The starting design is an antibody Fv, a VH domain paired with a VL domain, and it has no well-defined modelled position on its target, an HTH merR-type domain-containing protein from Lachnospiraceae. Every structure and binding effect described here comes from computation, not from measurement.

Target sequence: MKIKDVEKQVGISKANIRFYEEEGLIHPARNQENNYREYSESDVEQLREIKKLRLIGIPVQEIKDIYENRLRLYRKHYLTD

Starting design: VH: QVQLVQSGAEVKKPGSSVKVSCKASGGTFNMLFASWVRQAPGQGLEWMGWIIRLLDMTNYAQKFQGRVIITADESSNTAYMELNSLKSEDTAVYYCAKSVTFYDSDDYDGEASVIAIWGQGTMVTVSS VL: DIVLTQTPLSLPVSLGDQASISCRSSQSLVDSYGNNRLHWYLQKPGQSPKLLIYKASNRASGVPDRFSGSGSGTDFTLKISRVEAEDLGVYFCSQFSFSRPGTFGAGTKLELK

Modelled complex:
């Protein structure tokens, strides 16, 4: 899915989608033929979650902190060894 | 303005459980994010945990892990804290608290989420 | 966990004195945007804590300008330029983040001599 399709489907501006990538909140793949971003279903669901958190007033830094906390807890429980 | 109203004082036996409610009223709601803090008599403040209801995500202080359950009901705008296997050292005032986001610019880099709104506290006494 | 060390633990004053309270963090409280995520609360006897200062130096709504906060990184200070009777109580520094447990300093009791 291309960024313009994600913008329409999720209702987040292209500028904000790129900003969230820069902040490490999403990691879209690159198309091997044209180097354009391709967004998976998991990327789209993460963007929906980010949008909901932003709508209730959670700062971007705190969203980064939430996702770091999730990863740390996941690594502790599931990825040791 | 949002006000947080907590359930009344409770007296409990060791080994039992307590469930404290915290209802948000006034302003625009909501208990989508809530923190719980306690204070034993004559002691300082101790963070217990928080919930982000939207994510069904909880984070508990290690001291309370396995004994505390924090939940929230969006329809009633109420958060709950349940503490199990009570001991005499759990005698304390229990506070719910809500964050407020403060901005100092129009962009994302000035935002801060701060615990700013506190309930009146609920005294839980654990005695045999 | 981040440890917040407050000094002094008790601060006797006369009304009209200047008061100064220190909070030292075991780790930097600067976020990736340069904000110091250190906050100050006052708890008066029999009351819930109230926010005084957020992000090290910003006064919360309704807080008199005799309260000021300063510092960055690991070292923070709360000052009261002229203590009034309504300022008596216990002052806590606090940090909070979704990536780690929230913590409070042990508190500083501001009391009359």
């Amino acid at each position: 899915m291309k960024i313009k399709d994600v913008e329409k489907q999720v209702g987040i501006s292209k500028a904000n989608i790129r900003f969230y990538e820069e902040e490490g909140l999403i990691h879209p793949a690159r198309n091997q033929e044209n180097n354009y971003r391709e967004y998976s279903e998991s990327d789209v669901e993460q963007l929906r979650e980010i949008k909901k958190l932003r709508l209730i007033g959670i700062p971007v830094q705190e969203i980064k902190d939430i996702y770091e906390n999730r990863l740390r807890l996941y690594r502790k429980h599931y990825l040791t060894d | 303005q949002v006000q947080l109203v907590q359930s009344g004082a409770e007296v409990k036996k060791p080994g039992s459980s307590v469930k404290v409610s915290c209802k948000a009223s006034g302003g625009t709601f909501n208990m989508l994010f809530a923190s719980w803090v306690r204070q034993a008599p004559g002691q300082g403040l101790e963070w217990m945990g928080w919930i982000i209801r939207l994510l069904d995500m909880t984070n508990y202080a290690q001291k309370f892990q396995g004994r505390v359950i924090i939940t929230a009901d969006e329809s009633s705008n109420t958060a709950y804290m349940e503490l199990n296997s009570l001991k005499s050292e759990d005698t304390a005032v229990y506070y719910c608290a809500k964050s407020v986001t403060f901005y100092d610019s129009d962009d994302y880099d000035g935002e801060a989420s701060v615990i700013a709104i506190w309930g009146q506290g609920t005294m839980v006494t654990v005695s045999s | 966990d981040i440890v917040l060390t407050q000094t002094p633990l008790s601060l006797p004053v006369s009304l009209g004195d200047q008061a100064s309270i220190s909070c030292r963090s075991s780790q930097s409280l600067v976020d990736s945007y340069g904000n110091n995520r250190l906050h100050w609360y006052l708890q008066k006897p029999g009351q819930s804590p109230k926010l005084l200062i957020y992000k090290a130096s910003n006064r919360a709504s309704g807080v008199p300008d005799r309260f000021s906060g300063s510092g960055s990184g690991t070292d923070f200070t709360l000052k009261i330029s002229r203590v009034e009777a309504e300022d008596l109580g216990v002052y806590f520094c606090s940090q909070f983040s979704f990536s780690r447990p929230g913590t409070f300093g042990a508190g500083t009791k501001l009391e009359l001599k």

Numbering runs sequentially along each chain rather than by an antibody scheme. Binder residues are marked VH or VL, and the rest are the target's. Each variant is built on and compared with the parent sequence, the best design up to that point.

What happens with VH L54I, N59S and Y108F, together with VL F98W?

Prediction: Binding is about the same. These swaps in CDR-H2, H3 and L3 mostly exchange similar side chains. Neither design settles on the target, so there are no reliable contacts to compare, and the starting design remains the parent sequence.

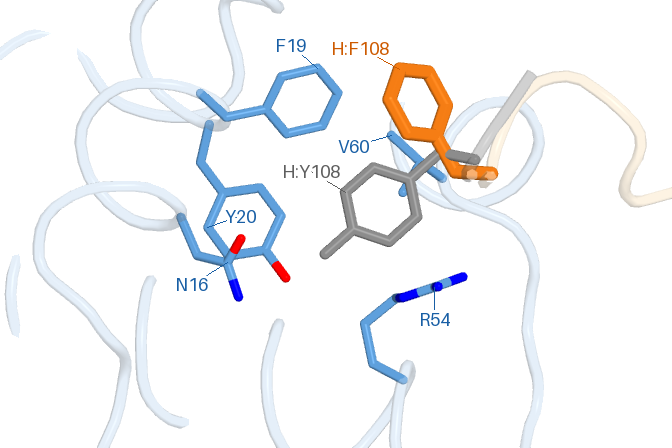
VH Y108F near target F19, Y20 and R54, with the old side chain in gray, the new one in orange and target residues in blue. In every panel, a dashed line is a polar contact in that particular model; the text follows the consensus of the predictions, so the two can differ.

How does the design respond to VH L55I and Y108V with VL Y33K?

Prediction: Predicted binding is essentially unchanged. Removing aromatic rings from CDR-H3 and L1 and reshaping a CDR-H2 leucine leaves the placement just as uncertain. The swaps are not kept.

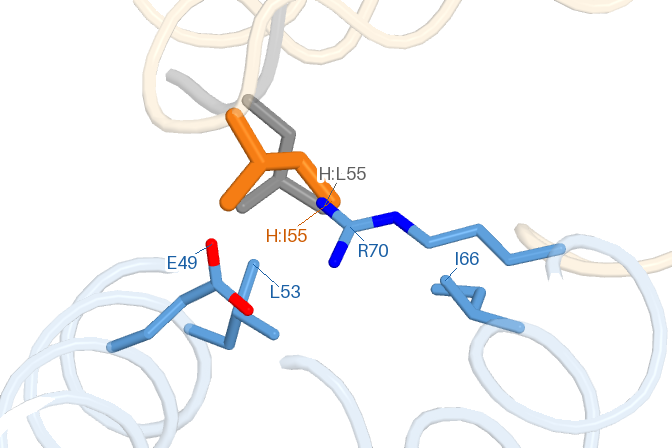
VH L55I with target E49, L53, I66 and R70.

What about VH M57A and E111S, combined with VL R100P?

Prediction: The variant is predicted to bind worse. It shortens a hydrophobic side chain in CDR-H2, removes a charge from each CDR3 and puts a rigid proline in L3. With no dependable pose before or after, contacts cannot explain the decline. The parent sequence stays.

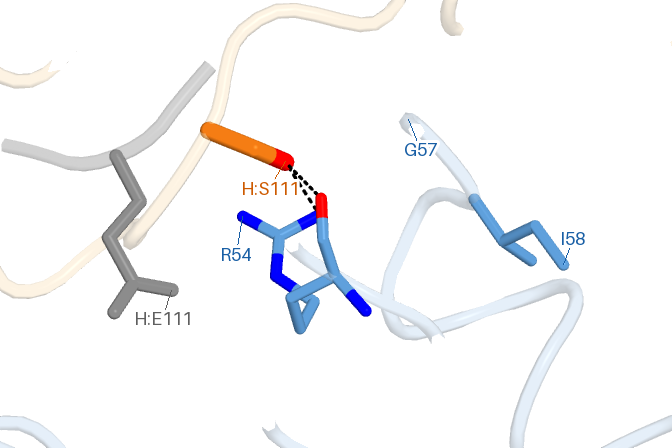
VH E111S near target R54, G57 and I58, with the old binder laid onto the new pose.

Do VH Y108F and VL Y33S and S97W make a difference?

Prediction: The variant performs about as well as the parent sequence in silico. CDR-H3 loses a hydroxyl, L1 loses a ring and L3 gains one, but the Fv still finds no definite site. None of these swaps carries forward.

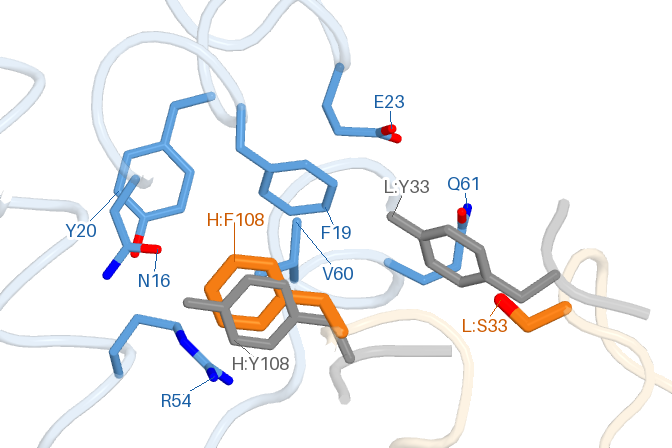
VH Y108F and VL Y33S among target F19, Y20, R54, V60 and Q61.

What is the effect of VH N59F and T101V plus VL G102A?

Prediction: Predicted binding is stronger, and a defined pose appears. VH F59, in CDR-H2, rests against N69 and L73 on a target helix. VH V101, in CDR-H3, meets G57 and P59 in a target loop, while VL A102 makes no consistent contact. Both VH swaps replace polar groups with nonpolar ones, which plausibly suits leucine and proline neighbours, though their separate contributions are unknown. This variant becomes the parent sequence.

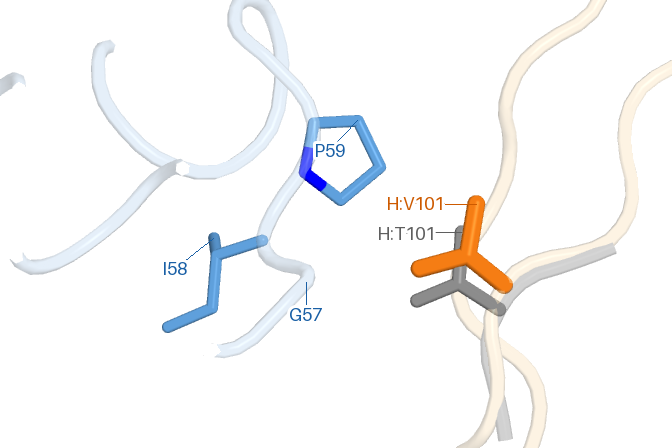
VH T101V beside target G57, I58 and P59.

What do the CDR-H3 swaps VH S99I and A112I do?

Prediction: The variant is predicted to bind far more tightly. Yet VH position 99 has no lasting target contact before or after, and VH 112 only grazes P59 and E62 either way. The changes lie elsewhere: VH F33 gains contact with I56 and I58, VH D109 replaces VH E111 in a salt bridge with R54, and VH V101 and E111 leave P59. The bulky, branched isoleucines may act indirectly, by shaping the loop. Both enter the parent sequence.

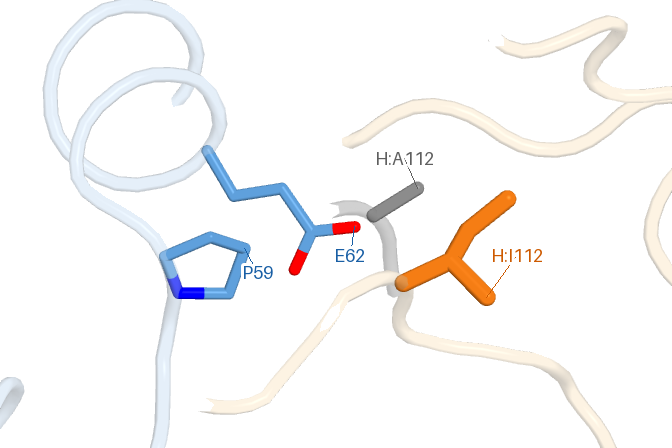
VH A112I next to target P59 and E62.

How does a variant with VH W50Y and L54I and VL S32N and S99F fare?

Prediction: It underperforms badly in silico and loses its defined pose. In the parent sequence, VH W50 brushes N69, VH L54 lies against K52, and VL S32 hydrogen-bonds to Q61. VL S99 contacts D65 and makes a backbone hydrogen bond to R72. Larger side chains may crowd the two serines' polar sites, but any of the four swaps could be responsible. All are dropped.

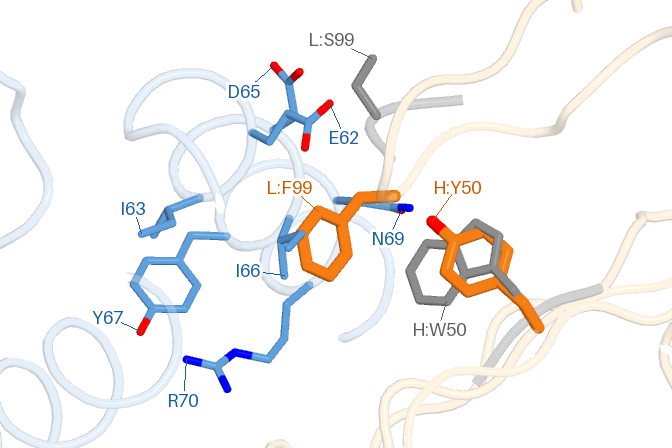
VL S99F and VH W50Y near target D65, I66 and N69, with the variant laid onto the earlier design's pose.

And VH M57L, G110E and S113N with VL F98Y?

Prediction: Predicted binding is much weaker, again without a reliable placement. All four original residues engage the target. VH M57 lies against I66, N69 and R70, VH G110 pairs backbone to backbone with G57, and VH S113 hydrogen-bonds to E62 through both backbone and side chain. VL F98 covers E62, D65 and I66, with a backbone hydrogen bond to N69. Even modest changes may disturb such a close fit, although no single cause is isolated. The parent sequence stands.

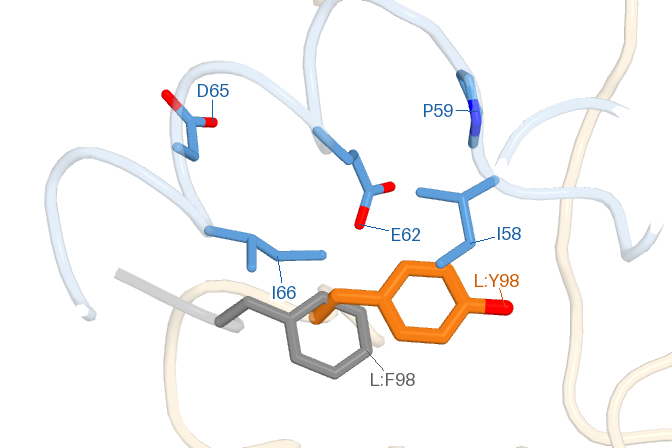
VL F98Y with target I58, P59, E62, D65 and I66.

What follows from VH L32H, F33I and F102L along with VL Y33N?

Prediction: This variant outperforms the parent sequence in silico. In CDR-H1, VH H32 reaches I56, where the leucine had no stable contact, and VH I33 keeps only I58 of the two isoleucines that phenylalanine touched. VH 102 stays off the target, and VL N33 merely skims Q61, which tyrosine lay against.

Elsewhere VH L54 gains I56 and VH V101 regains P59, while the VH D109 salt bridge and the VH G110 backbone bond disappear. Better coverage of the hydrophobic patch at I56, I58 and P59 may outweigh those polar losses. All four swaps join the parent sequence.

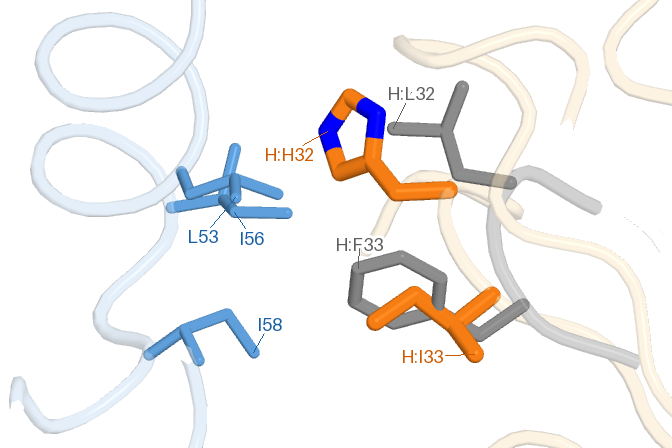
VH F33I and L32H beside target L53, I56 and I58.

What comes of VH S113Y with VL F98I and S99Q?

Prediction: The variant is predicted to bind far worse, and its position becomes uncertain. The replaced CDR3 residues held E62, D65, I66, N69 and R72 between them. Enlarging both serines while removing the phenylalanine ring probably spoils the fit along this helical face. The variant is set aside.

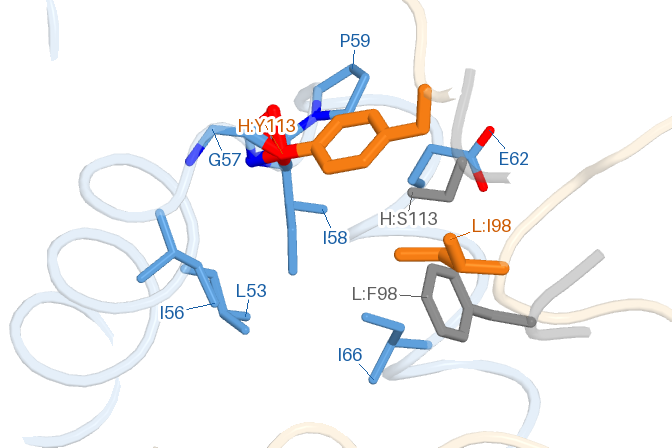
VH S113Y and VL F98I near target I58, P59, E62 and I66.

How do the smaller residues of VH F59L and VL S32G and S99G behave?

Prediction: Predicted binding is much weaker. VH L59 hardly reaches N69 and L73, and the glycines keep only glancing contacts, losing the hydrogen bonds to Q61 and R72. VH I33 picks up I56, but VH M57 loses N69, VH V101 loses I58 and VL F98 loses D65. Less side-chain surface and more flexible loops could both loosen the interface. Nothing is kept.

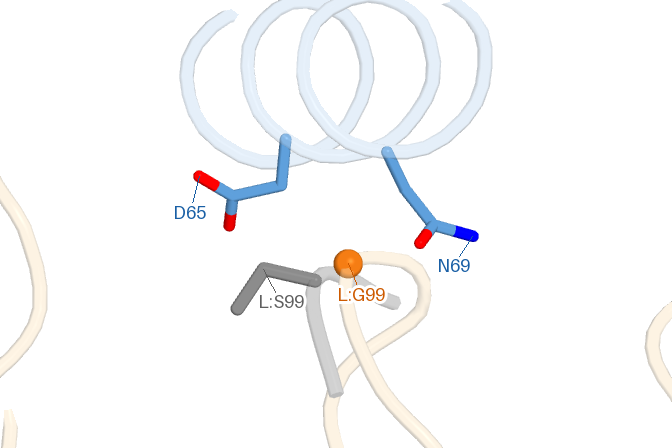
VL S99G with target D65 and N69.

What if VH L55I is paired with VL S97I?

Prediction: The variant is predicted to bind more weakly. VH I55 touches E49 and L53 as leucine did, and VL I97 now presses against D65, which serine only brushed. However, neighbouring VL F98 loses its backbone hydrogen bond to N69. The added bulk may nudge CDR-L3 out of place, and a hydrocarbon is a poor partner for aspartate, though the VH swap could also contribute. The parent sequence is unchanged.

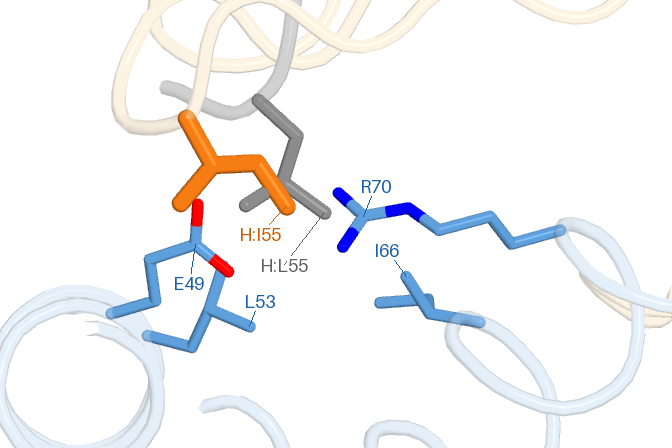
VH L55I among target E49, L53, I66 and R70.

What do VH F59Q and VL S32H bring?

Prediction: Predicted binding drops sharply. VH Q59 hydrogen-bonds to N69 but gives up the ring's packing against N69 and L73. VL H32 retains a hydrogen bond to Q61 and also rests against it. In CDR-H2, VH I52 trades I66 for L53, VH L55 gains K52, VH L54 loses I56 and VH M57 loses N69. The new hydrogen bond apparently cannot offset the disturbed packing, and both swaps are discarded.

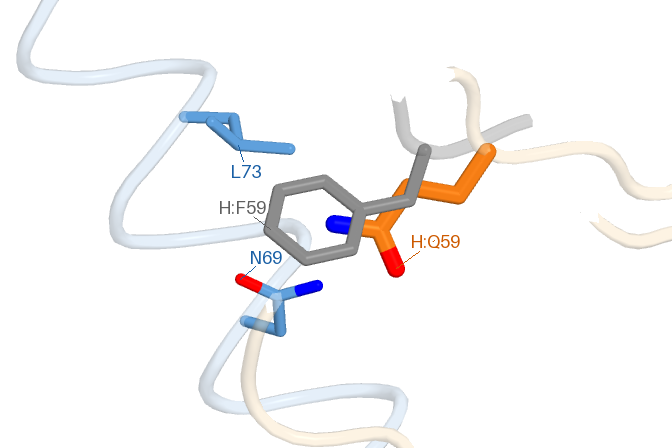
VH F59Q next to target N69 and L73.

How does the interface take three aromatic swaps, VH M57W and S113Y and VL S99F?

Prediction: The variant is predicted to bind much more weakly, in a shifted pose. VH W57 leaves I66 and N69 to contact E49, L53, Y67, R70 and Y78. VH Y113 abandons E62 for G57, I58 and P59, hydrogen-bonding to the loop's backbone. VL F99 spreads over E62, D65, I66 and N69 but loses the bond to R72.

Meanwhile VH I33, I52 and F59 lose I58, I66 and N69, respectively. The large rings seem to find new partners by displacing a better arrangement. The parent sequence is retained.

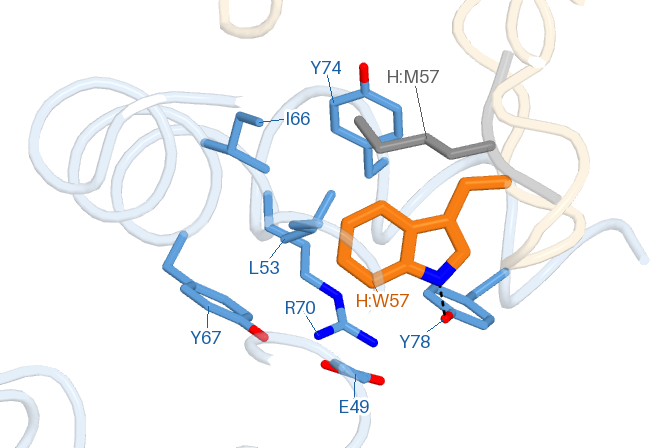
VH M57W with target E49, L53, I66, Y67, R70 and Y78.

What is the result of VH H32F and S113K?

Prediction: Predicted binding is far weaker, and no clear pose survives. The swaps replace the histidine against I56 and the serine bonded to E62. Lysine might seem a natural partner for glutamate, but it may be too long for this site, as the results with asparagine and tyrosine also suggest. The phenylalanine's share is unknown, and neither swap is adopted.

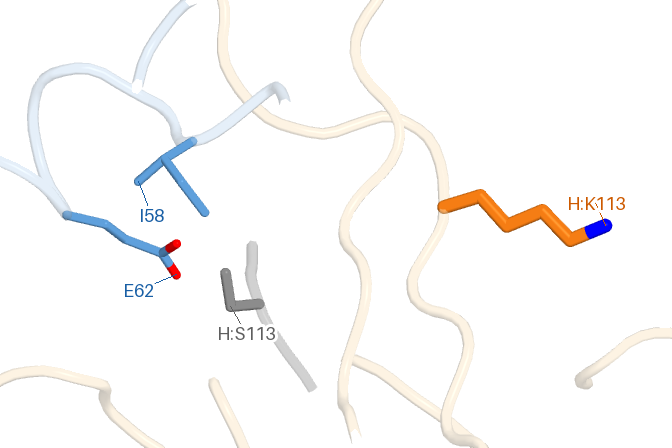
VH S113K near target I58 and E62, with the variant laid onto the earlier design's pose.

What about VH F59I together with VL S32G and S99R?

Prediction: This variant strongly underperforms in silico. VH I59 still contacts N69 and L73, and VL R99 adds a salt bridge with D65. But the backbone bond to R72 is gone, and VL G32 cannot keep the hydrogen bond to Q61. Those losses may matter more than the new charge pair. The swaps are not carried forward.

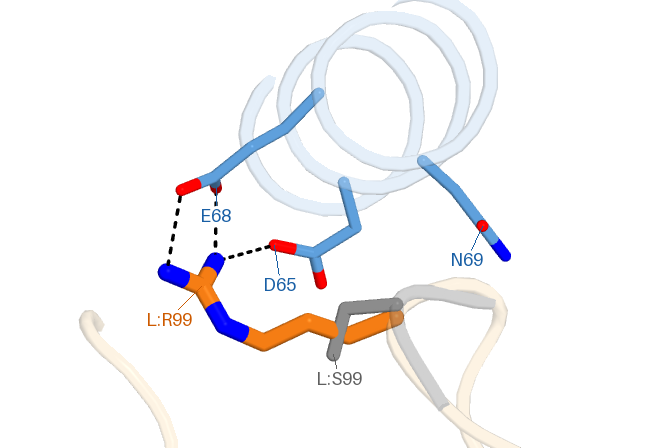
VL S99R beside target D65, E68 and N69.

Which design comes out best overall?

It is the variant carrying VH L32H, F33I, N59F, S99I, T101V, F102L and A112I, with VL Y33N and G102A. It is predicted to bind far better than the starting design, through a confidently modelled interface.

Final design: VH: QVQLVQSGAEVKKPGSSVKVSCKASGGTFNMHIASWVRQAPGQGLEWMGWIIRLLDMTFYAQKFQGRVIITADESSNTAYMELNSLKSEDTAVYYCAKIVVLYDSDDYDGEISVIAIWGQGTMVTVSS VL: DIVLTQTPLSLPVSLGDQASISCRSSQSLVDSNGNNRLHWYLQKPGQSPKLLIYKASNRASGVPDRFSGSGSGTDFTLKISRVEAEDLGVYFCSQFSFSRPATFGAGTKLELK

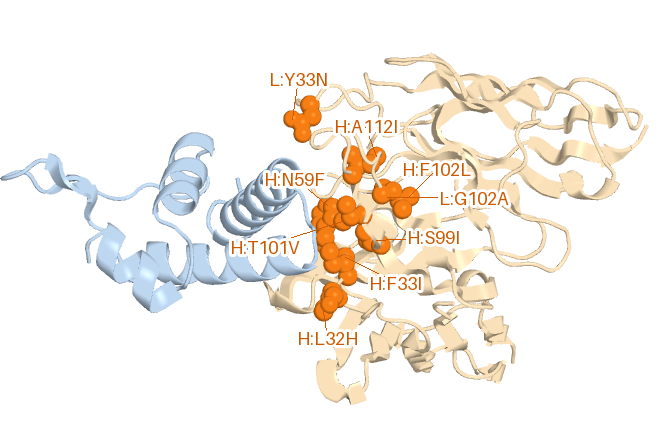
The whole final complex, with the target in pale blue, the binder in pale orange and side chains that differ from the start as orange spheres.

What does this target want from a binder?

The predictions favor largely nonpolar VH contacts beside a polar patch shared with VL, although swaps were always made in groups, so individual preferences are inferences. VH H32, I33 and V101 cover I56, I58 and P59. In CDR-H2, aliphatic VH I52, L54 and L55 meet I66, K52, I56, E49 and L53, flexible VH M57 lies along I66, N69 and R70, and aromatic VH F59 covers N69 and L73. Branched hydrophobic residues at VH 99 and 112 may support CDR-H3.

On the polar side, the predictions favor small serines at VH 113, VL 32 and VL 99, hydrogen-bonded to E62, Q61 and R72, the last through a backbone bond. VL R37 supplies a positive charge for E62, and VL F98 lays a ring across E62, D65 and I66.

The changes to avoid are enlarging those serines, reducing the VL pair to glycine, and replacing VH M57, VH F59 or VL F98. New hydrogen bonds, salt bridges or ring contacts bring no predicted gain in the variants that disturb this arrangement.